# Mutating a minibinder against Stage 0 sporulation protein A homolog

The target is a bacterial Stage 0 sporulation protein A homolog, possibly a single domain of it.

Target sequence: MKWRERNMKKKPDKKIMLVDDSPIMLRNIKNILDRKYEVFLTTSGQQALKAIPEKEPDVVVLDYKMPDLDGKAVFEEMQKDEYMKNIPVIFLTSVSDSKTIQSILALKPAGYILKPPDKDKVLETIQEALRKK

Starting binder sequence: SDPALAGLSPEQQRRVRAMEQRYLDAARRGDPSASADFERLLKTFMAMAPGKNVYALGDEIRRALQ

Here is the predicted structure of the unmutated complex.
């Protein structure tokens, strides 16, 4: 199979930003996505908020529990901005107490990915979020 | 949807659907008890099916309200 045939195709360049303070988690999800999407990695909420206007992702996959600026705070800052509020957000999260679950649901994100991330579920959730455009 | 309840017994599914209906009825009438009903539903589902995607169930129920 010729490698140039893949490179000559018009690439659908949907851009996914991953936000997680775990380098292992970032690598695992990136490995799932690299064949279909352009993927940007950020390791903190502050880095994400700086990078989103620059990289212009089509979807943000956002870890909910992070030190310093957590996923809720990042999401709320995105809602204050006329551009960023329109970017679908998928929370990367785990099953926890009912108060945390209700807080996440109340934010009405575009989707949810449970840890540990399952390949088929990650792809399905991102595809669904992209349809909202 | 069906994946959220898959693997539960028929009795467990009936209990979840009854709790869901109680929440939806309370929420549609603006009853302040609706928040407590939703919390009870989530806690019962988590105890009944640890590891299942409680967010998928909760999100489906919230969408049914709209």
């Amino acid at each position: 199979m010729k490698w140039r045939e893949r490179n000559m195709k018009k690439k659908p360049d949907k851009k996914i930003m991953l936000v997680d303070d775990s380098p292992i988690m970032l690598r695992n999800i990136k490995n799932i996505l690299d064949r279909k999407y352009e993927v940007f990695l950020t390791t903190s909420g502050q880095q994400a908020l700086k990078a989103i206007p620059e990289k212009e992702p089509d979807v943000v996959v956002l870890d909910y529990k992070m030190p310093d600026l957590d996923g809720k705070a990042v999401f709320e800052e995105m809602q204050k901005d006329e551009y960023m509020k329109n970017i679908p957000v998928i929370f990367l999260t785990s099953v926890s107490d009912s108060k945390t679950i209700q807080s996440i649901l109340a934010l009405k994100p575009a989707g949810y990915i449970l840890k540990p991330p399952d390949k088929d579920k990650v792809l399905e959730t991102i595809q669904e979020a992209l349809r909202k455009k | 949807s069906d994946p959220a309840l898959a693997g539960l017994s028929p009795e467990q599914q009936r209990r979840v659907r009854a709790m869901e209906q109680r929440y939806l009825d309370a929420a549609r009438r603006g009853d302040p008890s609706a928040s407590a009903d939703f919390e009870r539903l989530l806690k019962t589902f988590m105890a009944m099916a640890p590891g299942k995607n409680v967010y998928a169930l909760g999100d489906e129920i919230r969408r049914a309200l709209q």

Every structure and binding outcome here comes from computation, and none from measurement.

## 1. Gly58 to Ile

Mutating Gly58 to Ile in the binder's helix 3 leaves the score about level. The glycine only grazes target Leu105, whereas the isoleucine rests against target Ile101. The pose shifts and contacts are traded: binder Tyr55 gains a hydrogen bond to the backbone of target Leu114, for example, while binder Phe38 leaves target Leu105. Gains and losses may cancel, and the starting design remains the incumbent.

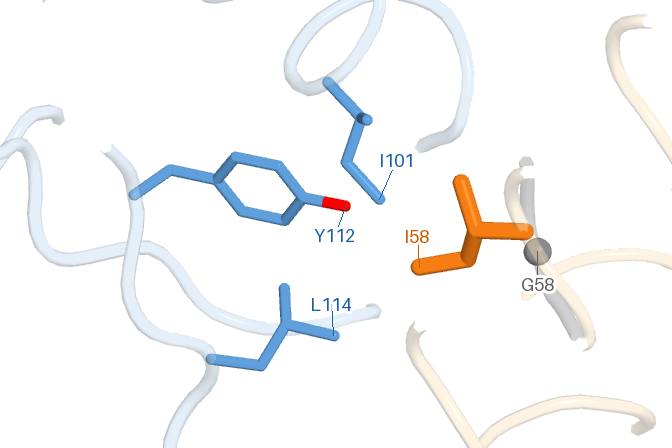
Gly58 to Ile, with the old side chain gray, the new one orange, and target Ile101, Tyr112 and Leu114 blue. Here and below, any dashes link polar atoms that lie close in one sampled model; the description keeps to bonds found in a majority of the models.

## 2. Val54 to Met

Val54 to Met, also in helix 3, comes out behind in the prediction. The incumbent's valine sits against target Val95 and Ile101, but the mutant cannot be placed reliably. In this pose, that hydrophobic patch may suit a compact side chain better than a long, flexible one.

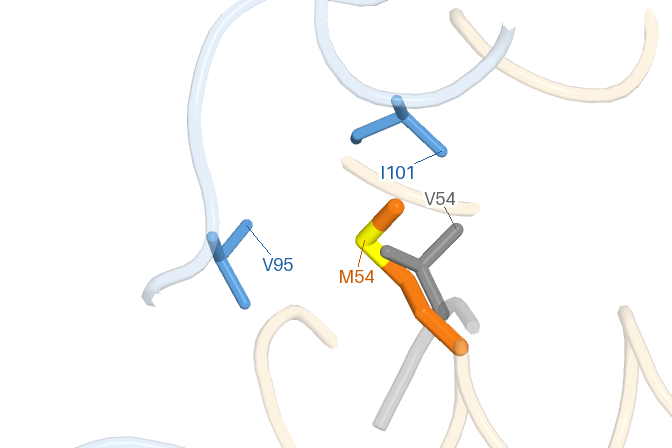
Val54 to Met beside target Val95 and Ile101.

## 3. Thr44 to Glu

With Thr44 to Glu in helix 2, the mutant is inferior by the score. Its binding mode is uncertain, and since the threonine has no consistent contact with the target, the contacts do not explain the loss.

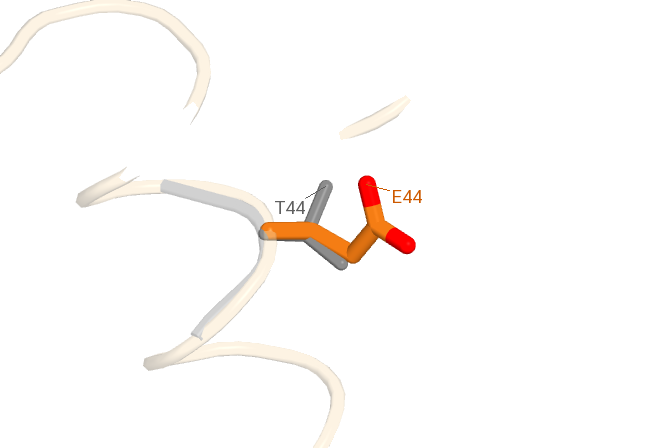
Thr44 to Glu, with no target residue near enough to draw.

## 4. Glu39 to Asn, Arg62 to Tyr

Pairing Glu39 to Asn with Arg62 to Tyr puts the mutant behind in the prediction. In the incumbent, Glu39 of helix 2 hydrogen-bonds to target Ser98, and Arg62 of helix 3 to the backbone of target Leu105. Tyrosine removes a positive charge near target Lys108, but the pair may disrupt both bonds, and no dependable pose emerges.

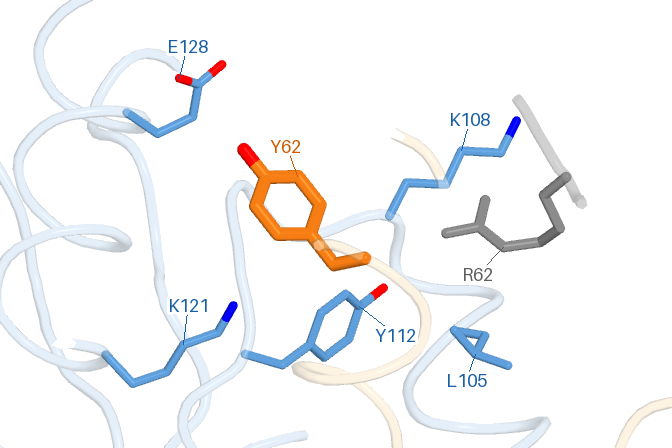
Arg62 to Tyr with target Leu105, Lys108 and Tyr112.

## 5. Positions 46, 50, 60 and 62

Met46 to Ala, Pro50 to Ser, Glu60 to Phe and Arg62 to Met are together inferior by the score. Alanine removes most of a side chain that covers target Val95, Ser98 and Ile101, a plausible cost. Binder Pro50, in a loop, and Glu60, in helix 3, have no steady target contacts to lose. The mutant's placement is unresolved, and no single mutation can be blamed.

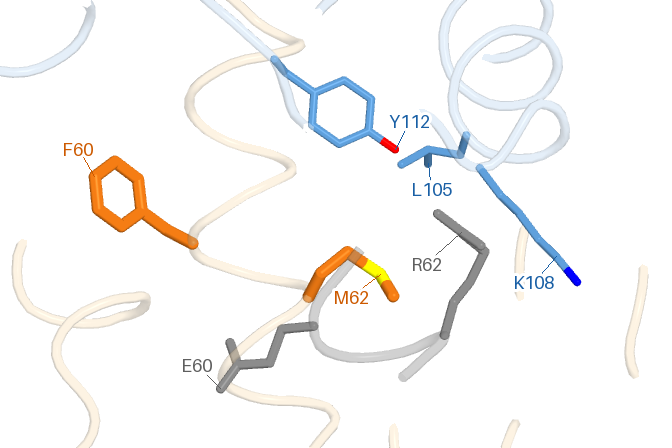
Arg62 to Met and Glu60 to Phe with target Leu105, Lys108 and Tyr112.

## 6. Positions 43, 46, 54 and 59

The mutant carrying Lys43 to Met, Met46 to Arg, Val54 to Leu and Asp59 to Leu comes out behind in the prediction. In the incumbent, Lys43 leans on target Ser98, while Met46 and Val54 share target Val95 and Ile101. Arginine would bring charge to that nonpolar patch, and leucine cannot reproduce binder Asp59's hydrogen bond to target Tyr112. Without a trustworthy pose, both explanations are tentative.

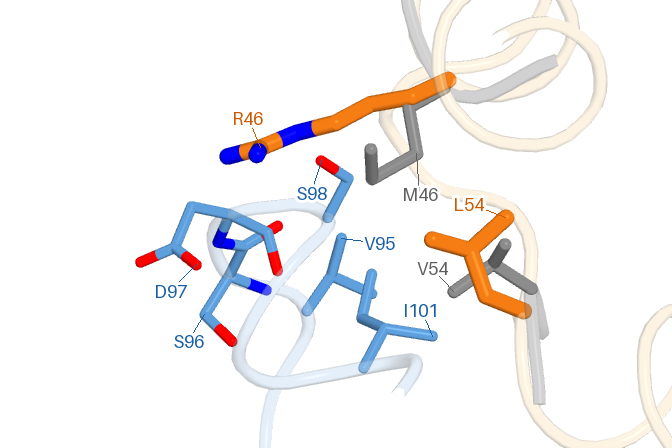
Met46 to Arg and Val54 to Leu near target Val95, Ser98 and Ile101.

## 7. Phe38 to Glu, Gly58 to Lys

By the score, Phe38 to Glu with Gly58 to Lys is inferior. Binder Phe38, in helix 2, lies against target Gln102 and Leu105, and binder Gly58 brushes the same leucine. Charged side chains probably suit this surface poorly, though the modelled complex is too uncertain to show where they go.

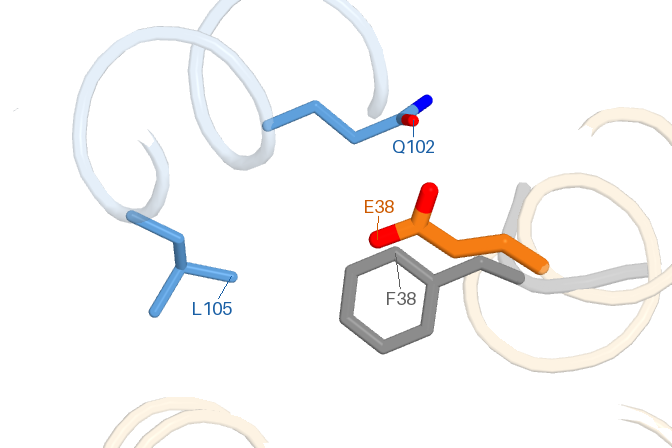
Phe38 to Glu beside target Gln102 and Leu105.

## 8. Positions 46, 51, 54 and 55

Combining Met46 to Phe, Gly51 to Phe, Val54 to Ile and Tyr55 to Asn leaves the mutant behind in the prediction. The incumbent's Tyr55, in helix 3, spans target Thr93, Ile101, Ile104, Leu105, Tyr112 and Leu114 and hydrogen-bonds to the backbone of target Ser94. Asparagine is unlikely to fill that space, while larger residues at 46 and 54 may crowd target Val95. No clear pose is found.

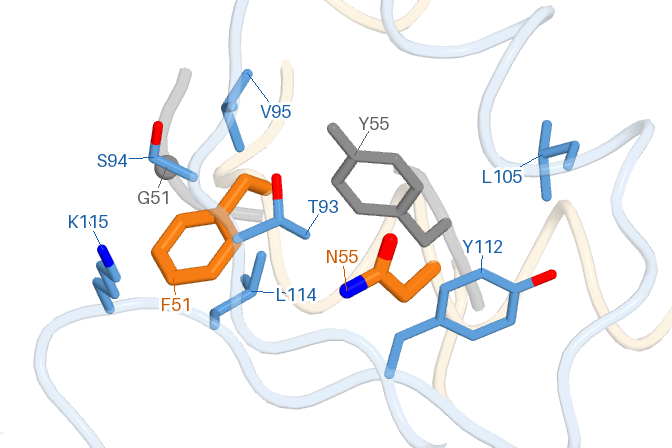
Tyr55 to Asn and Gly51 to Phe with target Thr93, Ser94, Val95, Tyr112 and Leu114.

## 9. Positions 38, 39, 51 and 53

Phe38 to Ile, Glu39 to Arg, Gly51 to Phe and Asn53 to Glu give a mutant that is inferior by the score. The binder loses its aromatic ring beside target Leu105, reverses a charge beside target Ser98 and adds one where Asn53 meets target Leu114. Binder Gly51 has no stable contact. Any of these mutations could contribute, as the mutant has no reliable placement.

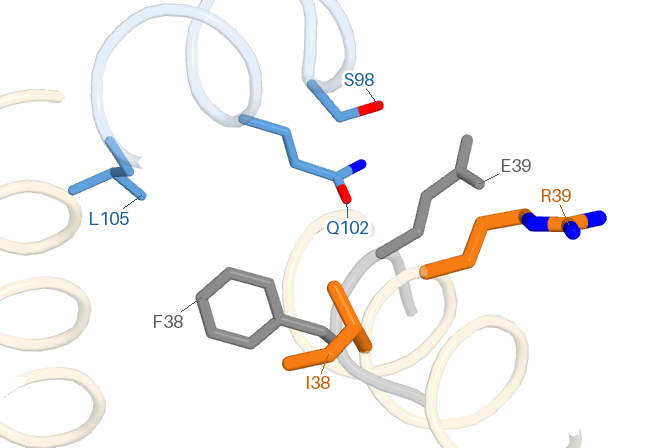
Glu39 to Arg and Phe38 to Ile with target Ser98, Gln102 and Leu105.

## 10. Positions 46, 55, 58 and 62

With Met46 to Leu, Tyr55 to Trp, Gly58 to Ile and Arg62 to Met, the design comes out behind in the prediction. Binder positions 55 and 58 lie about a helical turn apart, both next to target Leu105, so enlarging both may overfill the site. The pose is doubtful, but added hydrophobic bulk does not appear to be enough.

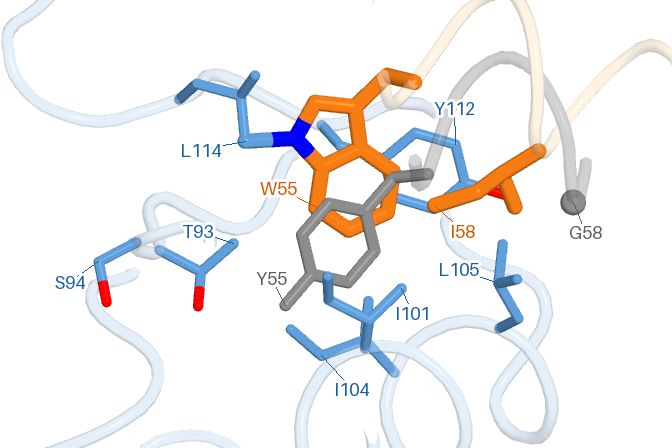
Tyr55 to Trp and Gly58 to Ile among target Ile101, Leu105, Tyr112 and Leu114.

## 11. Tyr55 to Leu, Arg62 to Met

Tyr55 to Leu plus Arg62 to Met is inferior by the score. Neither new side chain can form the hydrogen bonds that the old residues make to the target backbone at Ser94 and Leu105. Losing these without replacement may be why the mutant finds no settled position.

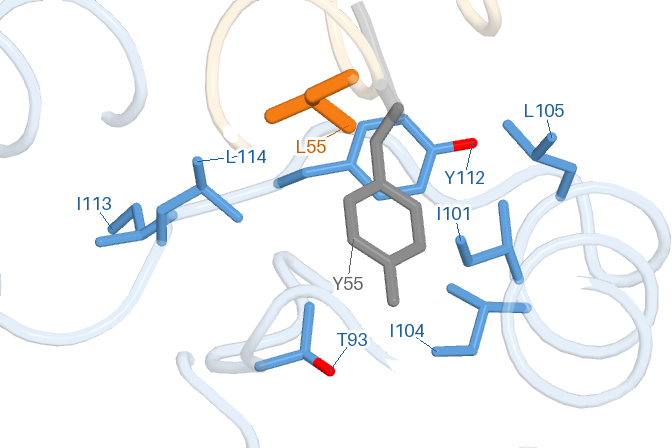
Tyr55 to Leu among target Ile101, Ile104, Leu105, Tyr112 and Leu114.

## 12. Positions 39, 42, 55 and 62

Glu39 to Asp, Leu42 to Phe, Tyr55 to Gln and Arg62 to Met together come out ahead in the prediction, and all four pass into the new incumbent.

The pose shifts. Binder Gln55 hydrogen-bonds to the backbone of target Tyr112 and Leu114, in a strand, and touches target Lys121. An amide can both donate and accept hydrogen bonds, which suits exposed strand backbone. Binder Phe42 covers target Val95, Asp97, Ser98 and Ile101, where leucine met only Gln102. Binder Met62 lies against target Leu105, Pro109 and Tyr112, with no charge to repel Lys108, and binder Asp39 keeps the bond to target Ser98.

Elsewhere, binder Val54 moves onto target Leu114, and the backbone of binder Gly58 gains a hydrogen bond to target Tyr112 as binder Asp59 loses one. The credit belongs to the whole set; Met62 also appears in several inferior mutants.

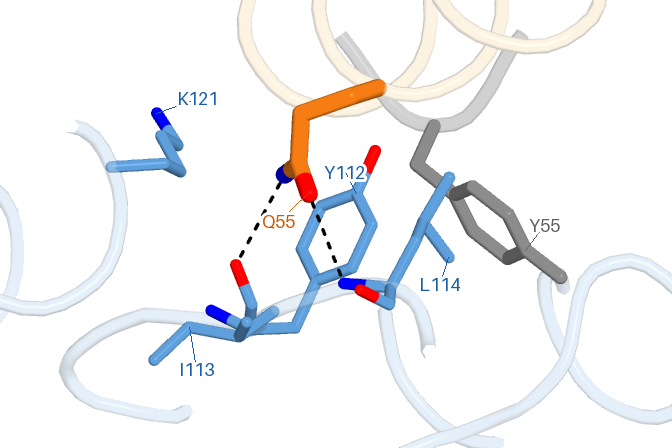
Tyr55 to Gln with target Tyr112, Ile113, Leu114 and Lys121.

## 13. Positions 35, 38, 55 and 61

Ser35 to Lys, Phe38 to Ala, Gln55 to Leu and Ile61 to Met make the design far inferior by the score. Alanine strips away a ring that now contacts target Ser98, Ile101, Gln102 and Leu105, and leucine has no amide for the target strand. These seem likelier causes than the changes at binder Ser35, near target Gln102, or binder Ile61, on target Leu105, but the pose is indeterminate.

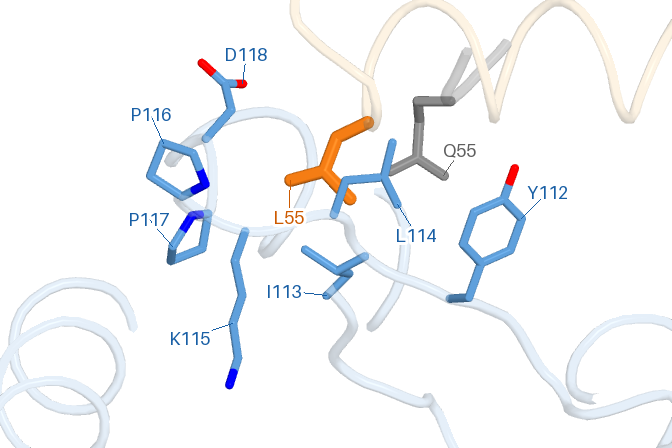
Gln55 to Leu with target Tyr112, Ile113, Leu114 and Lys115.

## 14. Tyr23 to Leu

Tyr23 to Leu, in helix 1, falls far behind in the prediction. The tyrosine only skims target Gln102, so direct contacts do not account for so large a loss or for the uncertain pose. It may instead support the binder's own fold.

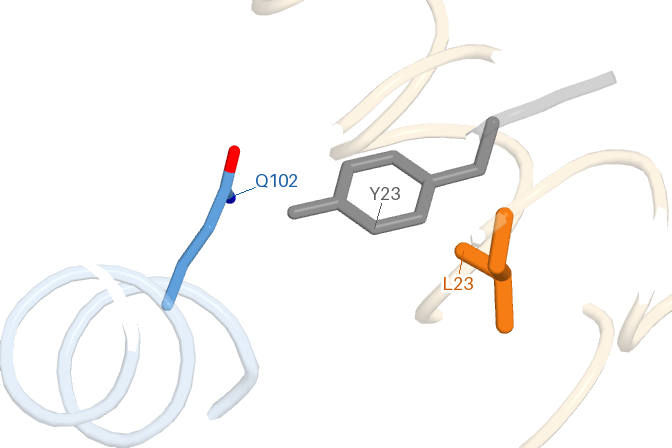
Tyr23 to Leu near target Gln102.

## 15. Phe42 to Val, Gln55 to Asn

The mutant with Phe42 to Val and Gln55 to Asn is far inferior by the score. Both side chains shrink, and no convincing complex is modelled. Valine probably covers less of target Val95 and Ile101, while asparagine, one carbon shorter than glutamine, may hold its amide too far from the target strand.

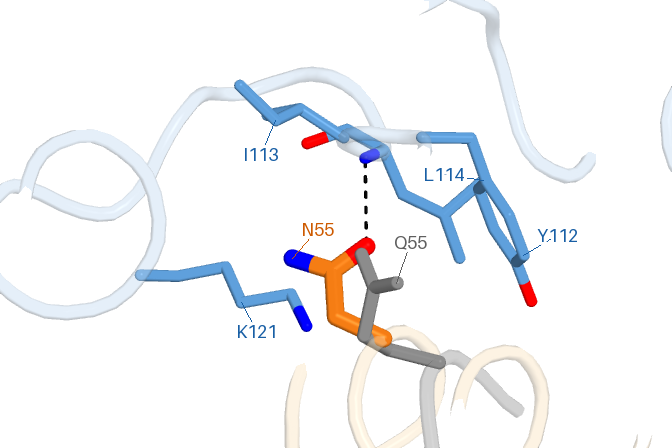
Gln55 to Asn beside target Tyr112, Ile113, Leu114 and Lys121.

## 16. Positions 35, 39, 55 and 62

Together, Ser35 to Lys, Asp39 to Glu, Gln55 to Glu and Met62 to Ile come out far behind in the prediction. Glutamate at 55 keeps glutamine's shape but cannot donate a hydrogen bond to a backbone carbonyl, and isoleucine may lack methionine's reach toward target Pro109. Glutamate at 39 bonds to target Ser98 in the starting design, making it a less obvious suspect. The mutant's own contacts cannot be assigned.

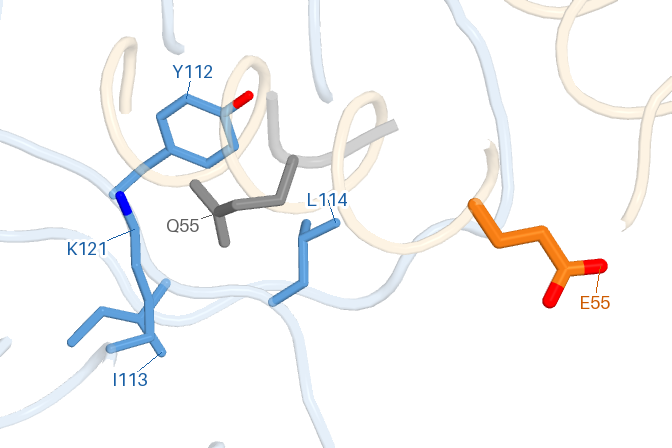
Gln55 to Glu with target Tyr112, Ile113, Leu114 and Lys121.

## 17. Gly58 to Ile

Gly58 to Ile is far superior by the score and joins the incumbent. In place of glycine's backbone hydrogen bond to target Tyr112, isoleucine sets a branched hydrophobic side chain against target Ile101, Tyr112 and Leu114. Binder Gln55 gives up some contact with that tyrosine but keeps its bonds to the strand backbone, and binder Ile61 leaves target Leu105. The same mutation is neutral in mutant 1, so its value depends on the mutations from mutant 12, perhaps because replacing Tyr55 frees this hydrophobic surface.

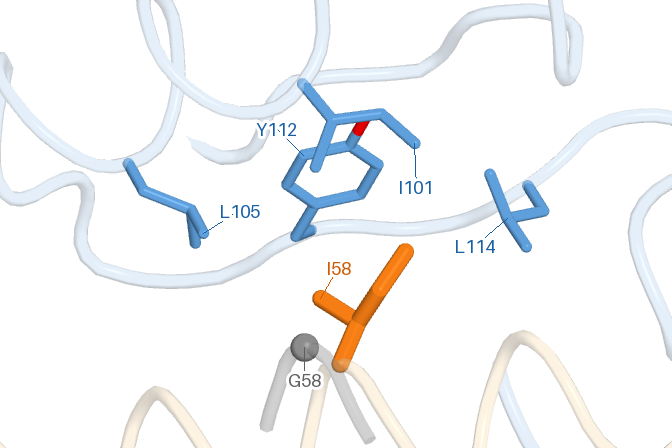
Gly58 to Ile among target Ile101, Leu105, Tyr112 and Leu114.

## 18. Phe38 to Ala, Gln55 to Glu

Phe38 to Ala with Gln55 to Glu lands far behind in the prediction. The binder loses both its ring against the target helix, from Ser98 to Leu105, and its side-chain donor to the target strand. The pose becomes unreliable, suggesting that binder Ile58 cannot make up for the combined loss.

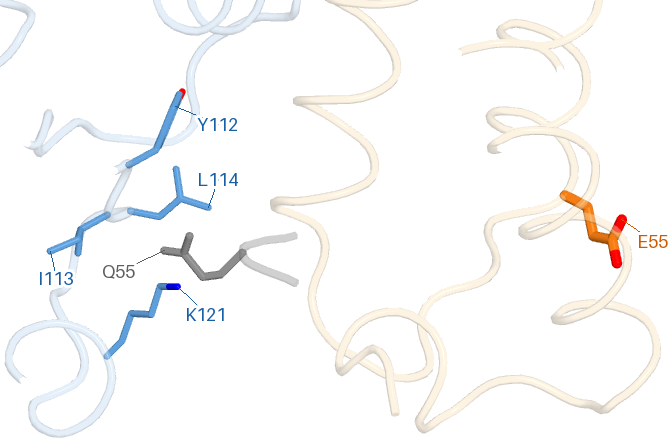
Gln55 to Glu near target Tyr112, Ile113, Leu114 and Lys121.

## 19. Ala36 to Glu, Val54 to Met

Ala36 to Glu with Val54 to Met comes out ahead in the prediction, and both are kept. Binder position 36, in helix 2, makes no steady target contact before or after. Binder Met54 rests on target Leu114 as valine did, and binder Ile58 loses touch with target Ile101, so the contacts do not explain the gain. Unlike in mutant 2, methionine is tolerated, possibly because position 54 now faces a different patch.

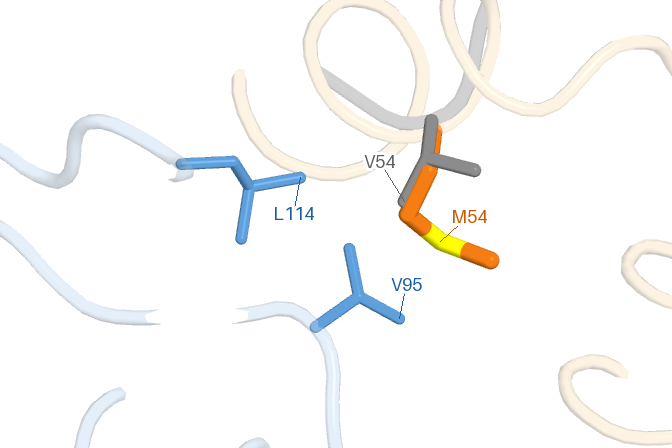
Val54 to Met with target Val95 and Leu114.

## What the predictions favor

Mutant 19 is the best design overall, far superior to the start by the score and with a confidently predicted interface. It carries Ala36 to Glu, Glu39 to Asp, Leu42 to Phe, Val54 to Met, Tyr55 to Gln, Gly58 to Ile and Arg62 to Met.

Final binder sequence: SDPALAGLSPEQQRRVRAMEQRYLDAARRGDPSASEDFDRLFKTFMAMAPGKNMQALIDEIMRALQ

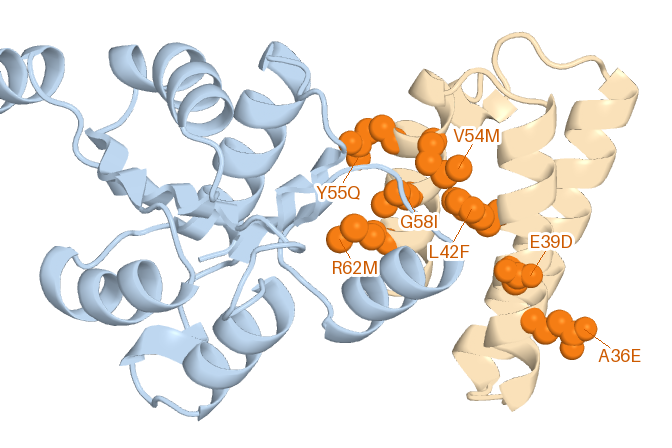
The final complex, with the target pale blue, the binder pale orange and side chains that differ from the start as orange spheres.

On binder helix 2, the predictions favor aromatic rings at 38 and 42, against the target helix around Ser98 and Ile101. Small polar residues lie alongside, with binder Ser35 hydrogen-bonding to target Gln102 and binder Asp39 to target Ser98, while binder Met46 covers target Val95.

On helix 3, they favor glutamine at 55, bonded to the backbone of target Tyr112 and Leu114, with hydrophobic neighbors. Isoleucine at 58 meets those same target residues and is the only gain traced to a single mutation. Methionine at 54 lies on target Leu114, and methionine at 62 on target Leu105, Pro109, Gly111 and Tyr112. Binder Asp59 adds a salt bridge to target Lys121.

The predictions disfavor replacing binder Tyr23 with leucine and, in the starting design, Thr44 with glutamate, though neither has much contact with the target. On the evidence of combined mutations only, they also disfavor shrinking the aromatic rings, placing charge at 38, 46 or 58, and swapping Gln55 for a shorter, acidic or nonpolar residue. The preferences at 54 and 58 appear only in the shifted pose, with Gln55 on the target strand.